Binding an exposed strand of a DUF3219 family protein

A valine sat in a loop just past the end of a strand in the target, a DUF3219 family protein from Bacillales. Its greasy side chain followed a stretch rich in serine and threonine, along which a 63-residue minibinder was modelled. Nothing here was measured; every structure and every effect on binding was predicted by computation.

Target sequence: MDQTIIINDMEINAFNVQVGSTRKNGVTRITLSFDFEVTHAAYHDVTTLLYKNDFRVKVPEKNLEFPAAISSYSTSVVNLYEPGAVGNFNLELTEKE

Starting binder: MSPEMMKEIERQKNILIEEAKKTGLTIGEKHGIINIIMYELVKDHLDGEVFLTVKATDFEPNN

The two are predicted to dock like this:
């Protein structure tokens, strides 16, 4: 099941989307975990976006919008420099403030 | 890939994580640098799905 997640201004077609919460210093914060595919053509733009650690995250289908940082980042190790290659990414974001 | 090779790759990943702690880079930047180096280390041994996972706690000081 795919749904759109917007990170800053980039739309991501995500699957295995899971919304949860975590507790840090007595404060409950939103967590968001999802998978997405990254093509050779999109690789540079996606990784350049994800070099930041301060995001505005929107999940329109769940009516969620919150500031977040990366808590876990997983990528397949494939040669995305080859045309036609597809990498599998998993991103875990945790609400800031 | 053999279990011995996977163990050595994990050891080298941990060394790279420890070096990355010394930088002021973001988690995404640290992942990118480690991923490039890890790919070069493993590219002749890739025979399936290999993932590089980093967590914010790998780089965050507790104090």
């Amino acid at each position: 099941m795919d749904q759109t997640i917007i990170i800053n201004d980039m739309e991501i077609n995500a699957f295995n989307v899971q919304v949860g919460s975590t507790r840090k210093n007595g404060v409950t914060r939103i967590t968001l975990s999802f998978d997405f595919e990254v093509t050779h053509a999109a690789y540079h733009d996606v990784t350049t976006l994800l070099y930041k650690n301060d995001f505005r995250v929107k999940v329109p289908e769940k009516n969620l919008e919150f500031p977040a940082a990366i808590s876990s980042y997983s990528t397949s190790v494939v040669n995305l420099y080859e045309p036609g290659a597809v990498g599998n990414f998993n991103l875990e974001l945790t609400e800031k403030e | 890939m053999s279990p011995e090779m996977m163990k050595e790759i994990e050891r080298q990943k941990n060394i790279l994580i420890e070096e990355a702690k010394k930088t002021g880079l973001t988690i995404g930047e640290k992942h990118g640098i480690i991923n490039i180096i890890m790919y070069e280390l493993v590219k002749d041994h890739l025979d399936g799905e290999v993932f590089l996972t980093v967590k914010a706690t790998d780089f965050e000081p507790n104090n």

The binder paired with that strand, its Val50, Leu52, Val54 and Ala56 making backbone hydrogen bonds to target Val77, Thr75, Tyr73 and Ser71, respectively. Its second helix ran alongside, from target Tyr51 to the Val77 loop. Each candidate was made by editing the parent, the best binder up to that point.

The Asn35→His variant probably bound less strongly. Asn35, in the binder's second helix, had only grazed target Thr75 and Val77. With the larger histidine, the complex could not be modelled reliably, leaving the cause unclear. The parent stayed.

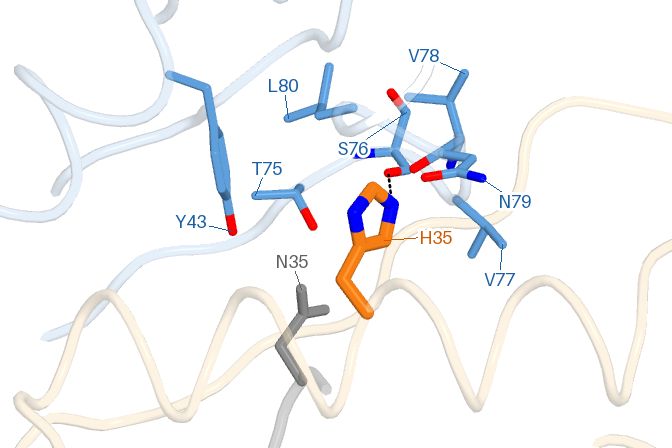
Binder edit Asn35→His, with the old side chain gray, the new one orange, and target residues including Thr75, Ser76 and Val77 blue. Only one of the repeated predictions is pictured each time, with dashes for its possible hydrogen bonds; the text goes by what most predictions agree on, which may be fewer bonds.

Introduced into the parent, Tyr39→Thr + Val50→Gly produced a large predicted loss in binding. Binder Tyr39 had rested against target Val77, Val78 and Asn79, while binder Val50 touched Val77 and bonded to its backbone. No dependable placement emerged. Shrinking both side chains may have uncovered the target loop, and the pair was dropped.

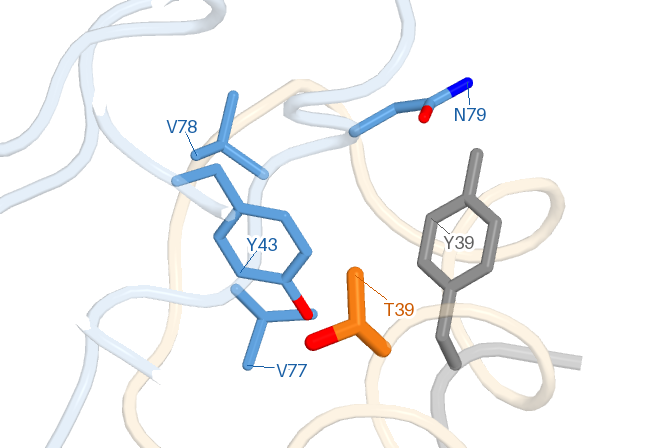
Binder edit Tyr39→Thr, with target Tyr43, Val77, Val78 and Asn79.

When Thr26→Tyr was introduced into the parent, predicted binding was greatly weakened. The binder's loop threonine had hydrogen-bonded to the backbone of target Tyr51 and nestled against Tyr51 and Asn53. The candidate's position was uncertain, but a long aromatic side chain plausibly could not reproduce that close fit. Threonine stayed.

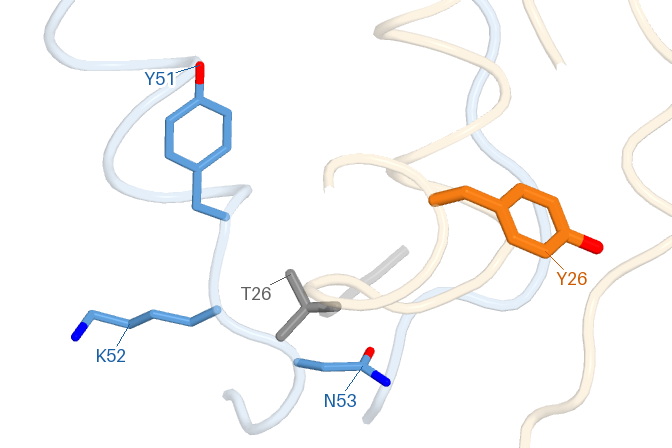
Binder edit Thr26→Tyr, laid onto the parent's pose, with target Tyr51, Lys52 and Asn53.

The Ile36→Asp + Val42→Phe variant outperformed the parent in modelled binding and replaced it. In the binder's second helix, Ile36 had made no lasting target contact, whereas Asp36 brushed target Tyr43. Binder Val42 had grazed target Val77, but Phe42 held no steady contact. Meanwhile Val77 exchanged binder Tyr39 for Leu46 as a packing partner. The benefit may have been indirect, and neither edit could be credited alone.

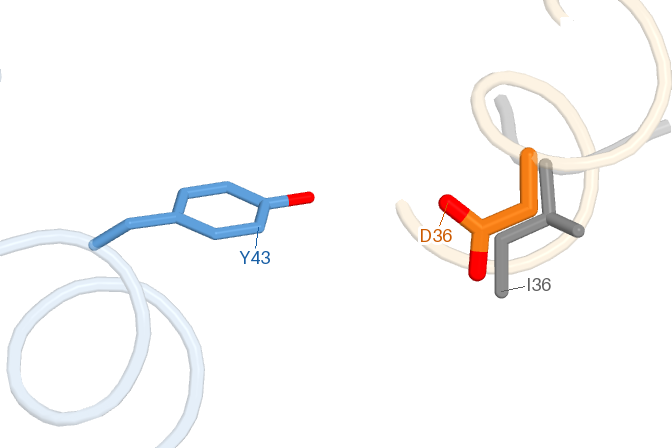
Binder edit Ile36→Asp, with target Tyr43.

As I read the prediction, Asn35→His on this new parent was a large gain for binding. The asparagine had skimmed target Tyr43 and the stretch from Thr75 to Val78. Histidine hydrogen-bonded to the backbone of target Ser76 and Val78 and leaned on Val77, work suited to a flat ring with polar nitrogens. Since the same edit had hurt earlier, it apparently depended on Asp36, Phe42 or both. His35 was carried forward.

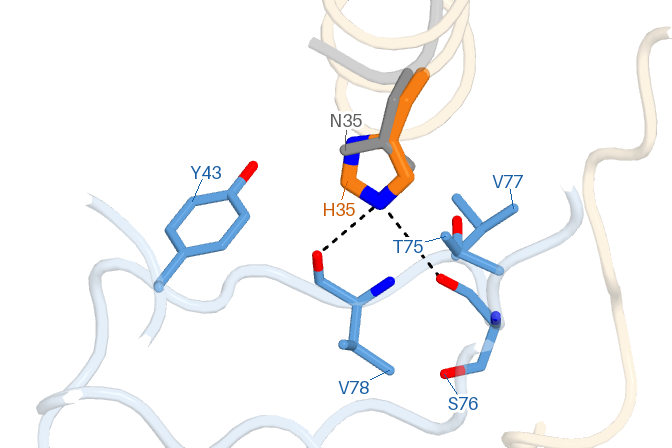
Binder edit Asn35→His, with target Tyr43, Thr75, Ser76, Val77 and Val78.

With Glu29→Phe + His31→Leu, binding was expected to be much poorer. Early in the binder's second helix, Glu29 had lain against target Tyr51, while His31 touched target Tyr73 and Thr75 and hydrogen-bonded to the latter. Leucine's side chain cannot make that bond, which may have mattered, but no trustworthy complex emerged and the blame could not be divided. Neither edit was kept.

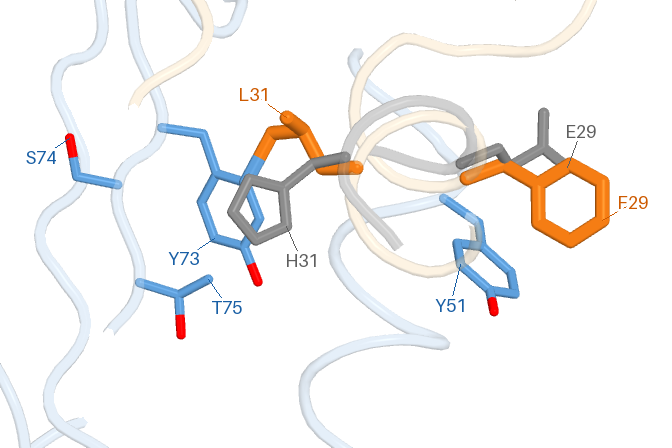
Binder edits Glu29→Phe + His31→Leu, with target Tyr51, Tyr73 and Thr75.

The Ile9→Phe variant probably bound far more strongly, and it became the parent. Ile9, in the binder's first helix, had had no steady hold on the target. Phenylalanine reached target Val77, and its longer, nonpolar side chain presumably helped shield the valine from water. Binder Glu49 also gained contact with target Ser76 and a hydrogen bond to target Asn88.

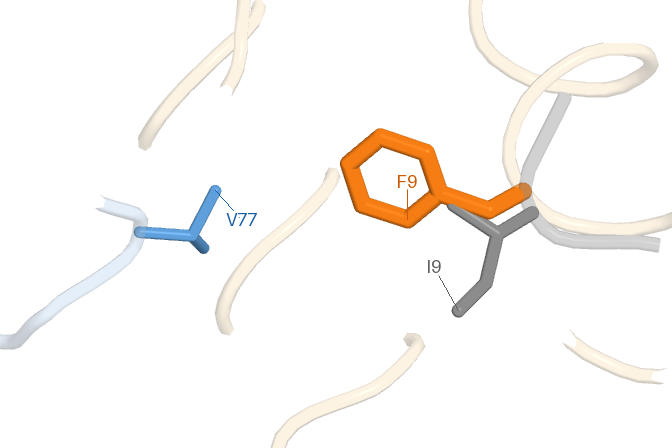
Binder edit Ile9→Phe, with target Val77.

Introduced into the parent, Tyr39→Trp + Phe51→Tyr produced essentially no net change in computed binding. Binder Trp39 covered target Val77, Val78 and Asn79 as before, and the new tyrosine on the binder's strand still met target Thr75, Ser76 and Asn88. Binder His35 lost its bond to the Ser76 backbone. The replacement rings seemed to do the same jobs, and the parent stayed.

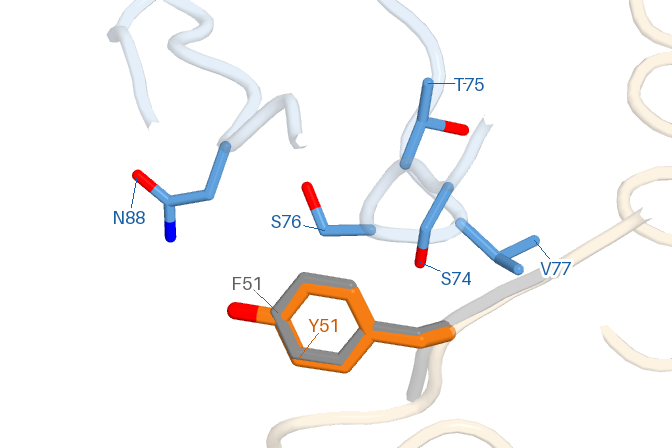
Binder edit Phe51→Tyr, with target Thr75, Ser76 and Asn88.

When Leu46→Val was introduced, predicted binding was left essentially unchanged. Either hydrophobic side chain reached target Val77 from this binder loop. Binder Glu49 lost its contacts with target Ser76 and Asn88, suggesting that they contributed little. The parent kept leucine.

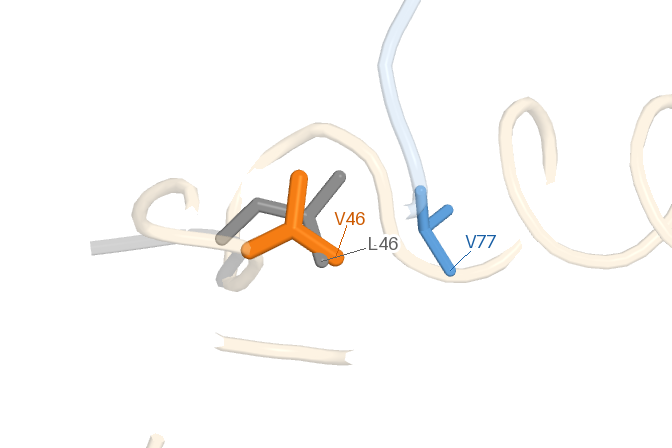
Binder edit Leu46→Val, with target Val77.

The Val54→Trp variant badly underperformed the parent in modelled binding and was set aside. This strand position kept its backbone bond to target Tyr73 and added packing there, while binder His35 gained contact with target Val78 and Leu80. However, binder Thr26 lost its hydrogen bond to target Tyr51, and binder Ile27 and Glu29 left target Ile70 and Tyr51, respectively. Accommodating the bulky ring apparently loosened that end of the interface.

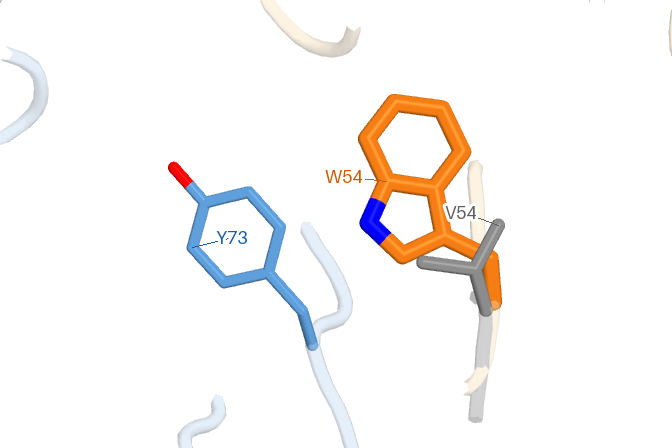
Binder edit Val54→Trp, with target Tyr73.

The way I saw it, Glu29→Ile + Leu52→Gln was a heavy loss for predicted binding. Binder Glu29 had contacted target Tyr51, and binder Leu52 had paired with the backbone of target Thr75. Glutamine can make the same backbone bond, so side-chain fit or folding may have suffered, but the candidate could not be placed with confidence. Both edits were discarded.

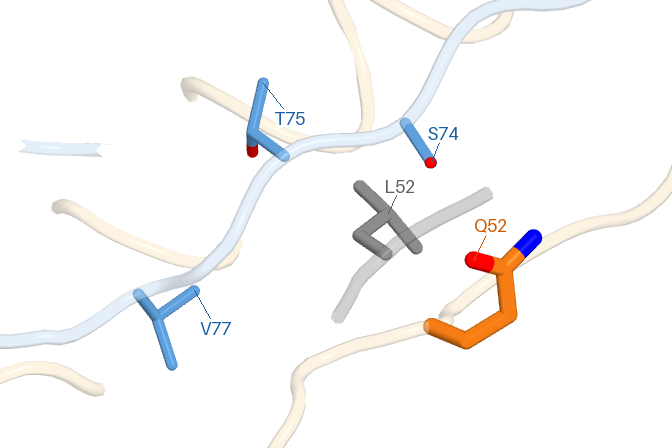
Binder edit Leu52→Gln, with target Ser74, Thr75 and Val77.

With His35→Asn + Val54→Ile, binding was likely to be far poorer. Binder Ile54 preserved the backbone bond to target Tyr73. Asn35, though, gave up histidine's bonds to target Ser76 and Val78 and its packing against Val77, leaving only glancing contacts. That made position 35 the likelier cause, although the isoleucine was not tested alone. The parent stood.

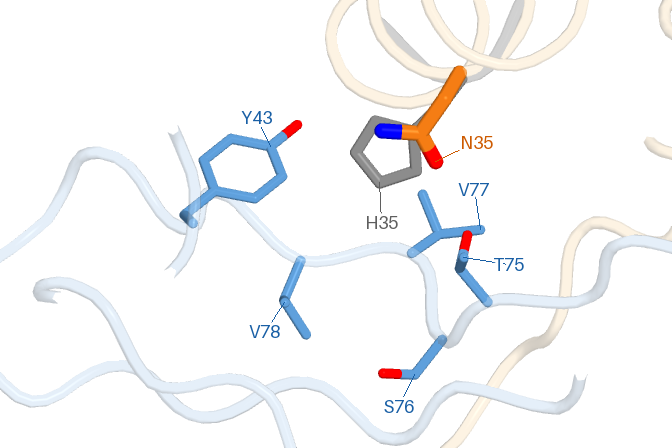
Binder edit His35→Asn, with target Tyr43, Thr75, Ser76, Val77 and Val78.

The Phe51→Trp variant probably bound about as strongly as the parent. On the binder's strand, the larger ring retained target Thr75, Ser76 and Asn88 and also reached Ser74, while binder His35 lost its bond to the Ser76 backbone. Covering more of this polar surface seemed to bring no net benefit, and phenylalanine stayed.

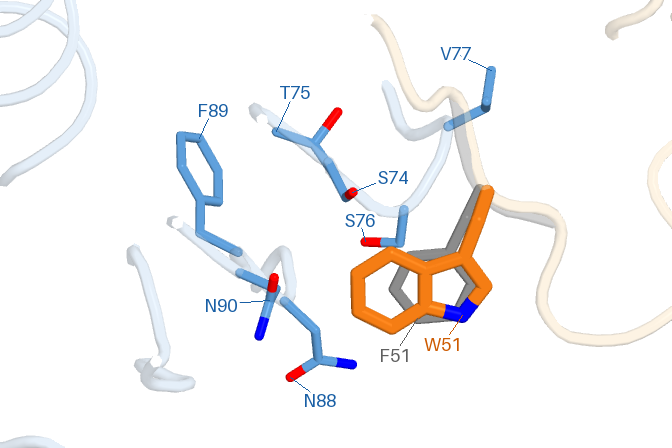
Binder edit Phe51→Trp, with target Ser74, Thr75, Ser76 and Asn88.

Introduced into the parent alone, Tyr39→Thr produced a large loss in computed binding and was dropped. Tyrosine had spanned target Val77, Val78 and Asn79, but threonine reached only Asn79. Binder Glu49 also let go of target Ser76 and Asn88. Because that had been tolerated before, the lost cover over the valines was the more convincing explanation.

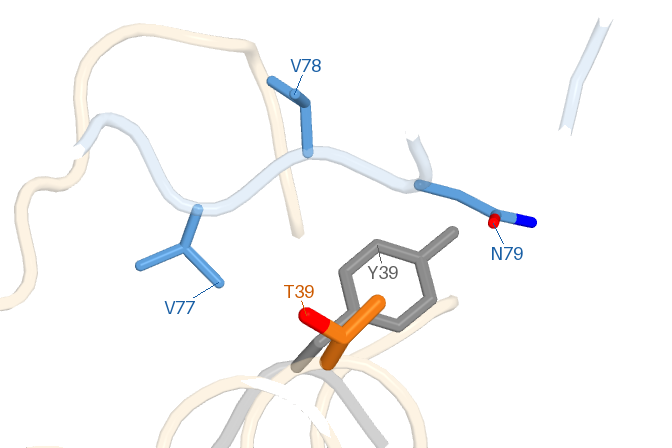
Binder edit Tyr39→Thr, with target Val77, Val78 and Asn79.

When His31→Met + His35→Met was introduced, predicted binding was sharply weakened and the binder shifted. The histidines' hydrogen bonds to target Thr75, Ser76 and Val78 vanished. Met31 lay against target Ile70, Ser72 and Tyr73, Met35 lay against target Tyr43, Thr47, Leu50, Tyr73 and Phe89, and both bonded to Tyr73 through their backbones. Binder Ile33 and Asp36 took up target Tyr51 as binder Thr26 left it, and binder Ile27 lost target Ile70. The histidines had perhaps fixed the alignment in a way that flexible, greasy methionines could not. Both histidines stayed.

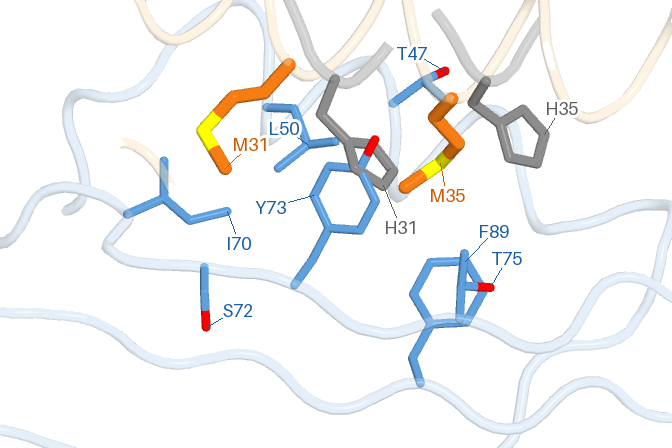
Binder edits His31→Met + His35→Met, with the parent laid onto the new pose and target residues including Leu50, Ile70, Tyr73 and Phe89.

With Phe51→Tyr alone, binding was expected to be comparable. The ring still sat against target Thr75, Ser76 and Asn88, and its added hydroxyl offered no evident advantage. Binder Glu49 again lost target Ser76 and Asn88 at little apparent cost. The parent was retained.

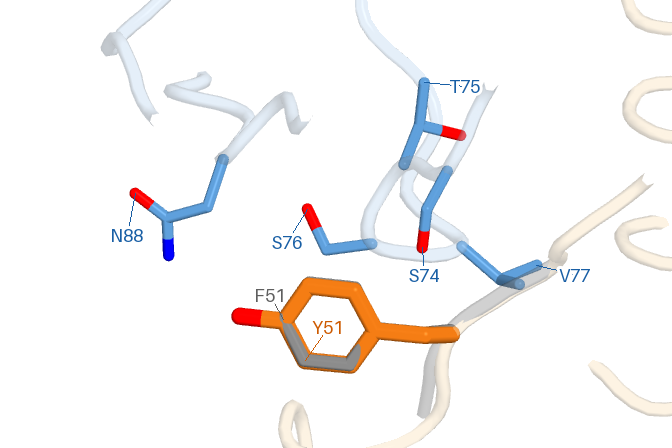
Binder edit Phe51→Tyr, with target Ser74, Thr75, Ser76 and Asn88.

The best design overall carried Ile9→Phe + Asn35→His + Ile36→Asp + Val42→Phe. It was predicted to bind far better than the start, with a confidently modelled interface.

Final binder: MSPEMMKEFERQKNILIEEAKKTGLTIGEKHGIIHDIMYELFKDHLDGEVFLTVKATDFEPNN

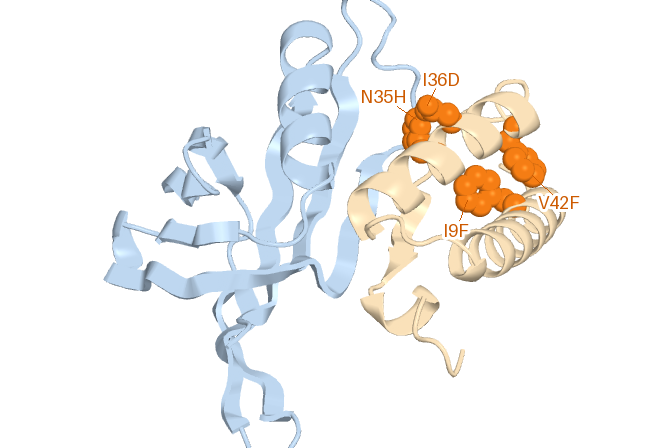
The whole final complex, with the target pale blue, the binder pale orange, and side chains that differ from the start as orange spheres.

The predictions favored a binder that paired its backbone with the target from Ser71 to Val77 and then surrounded that valine. On the binder, this meant phenylalanine at 9, a large aromatic at 39, a hydrophobic leucine or valine at 46, and histidine at 35 to bond with the neighboring target backbone. That histidine helped only once Asp36 and Phe42 were present. Binder position 51 accepted phenylalanine, tyrosine or tryptophan about equally.

At the other end, the predictions favored keeping the binder's small, polar Thr26 against target Tyr51 and a compact valine at binder position 54. They also supported retaining binder Glu29, the hydrogen-bonding His31, Val50 and Leu52, although these were changed only in paired edits. The changes to avoid were big rings at 26 or 54, a short side chain at 39, and greasy replacements for the histidine pair, since new packing did not make up for disturbing the existing fit.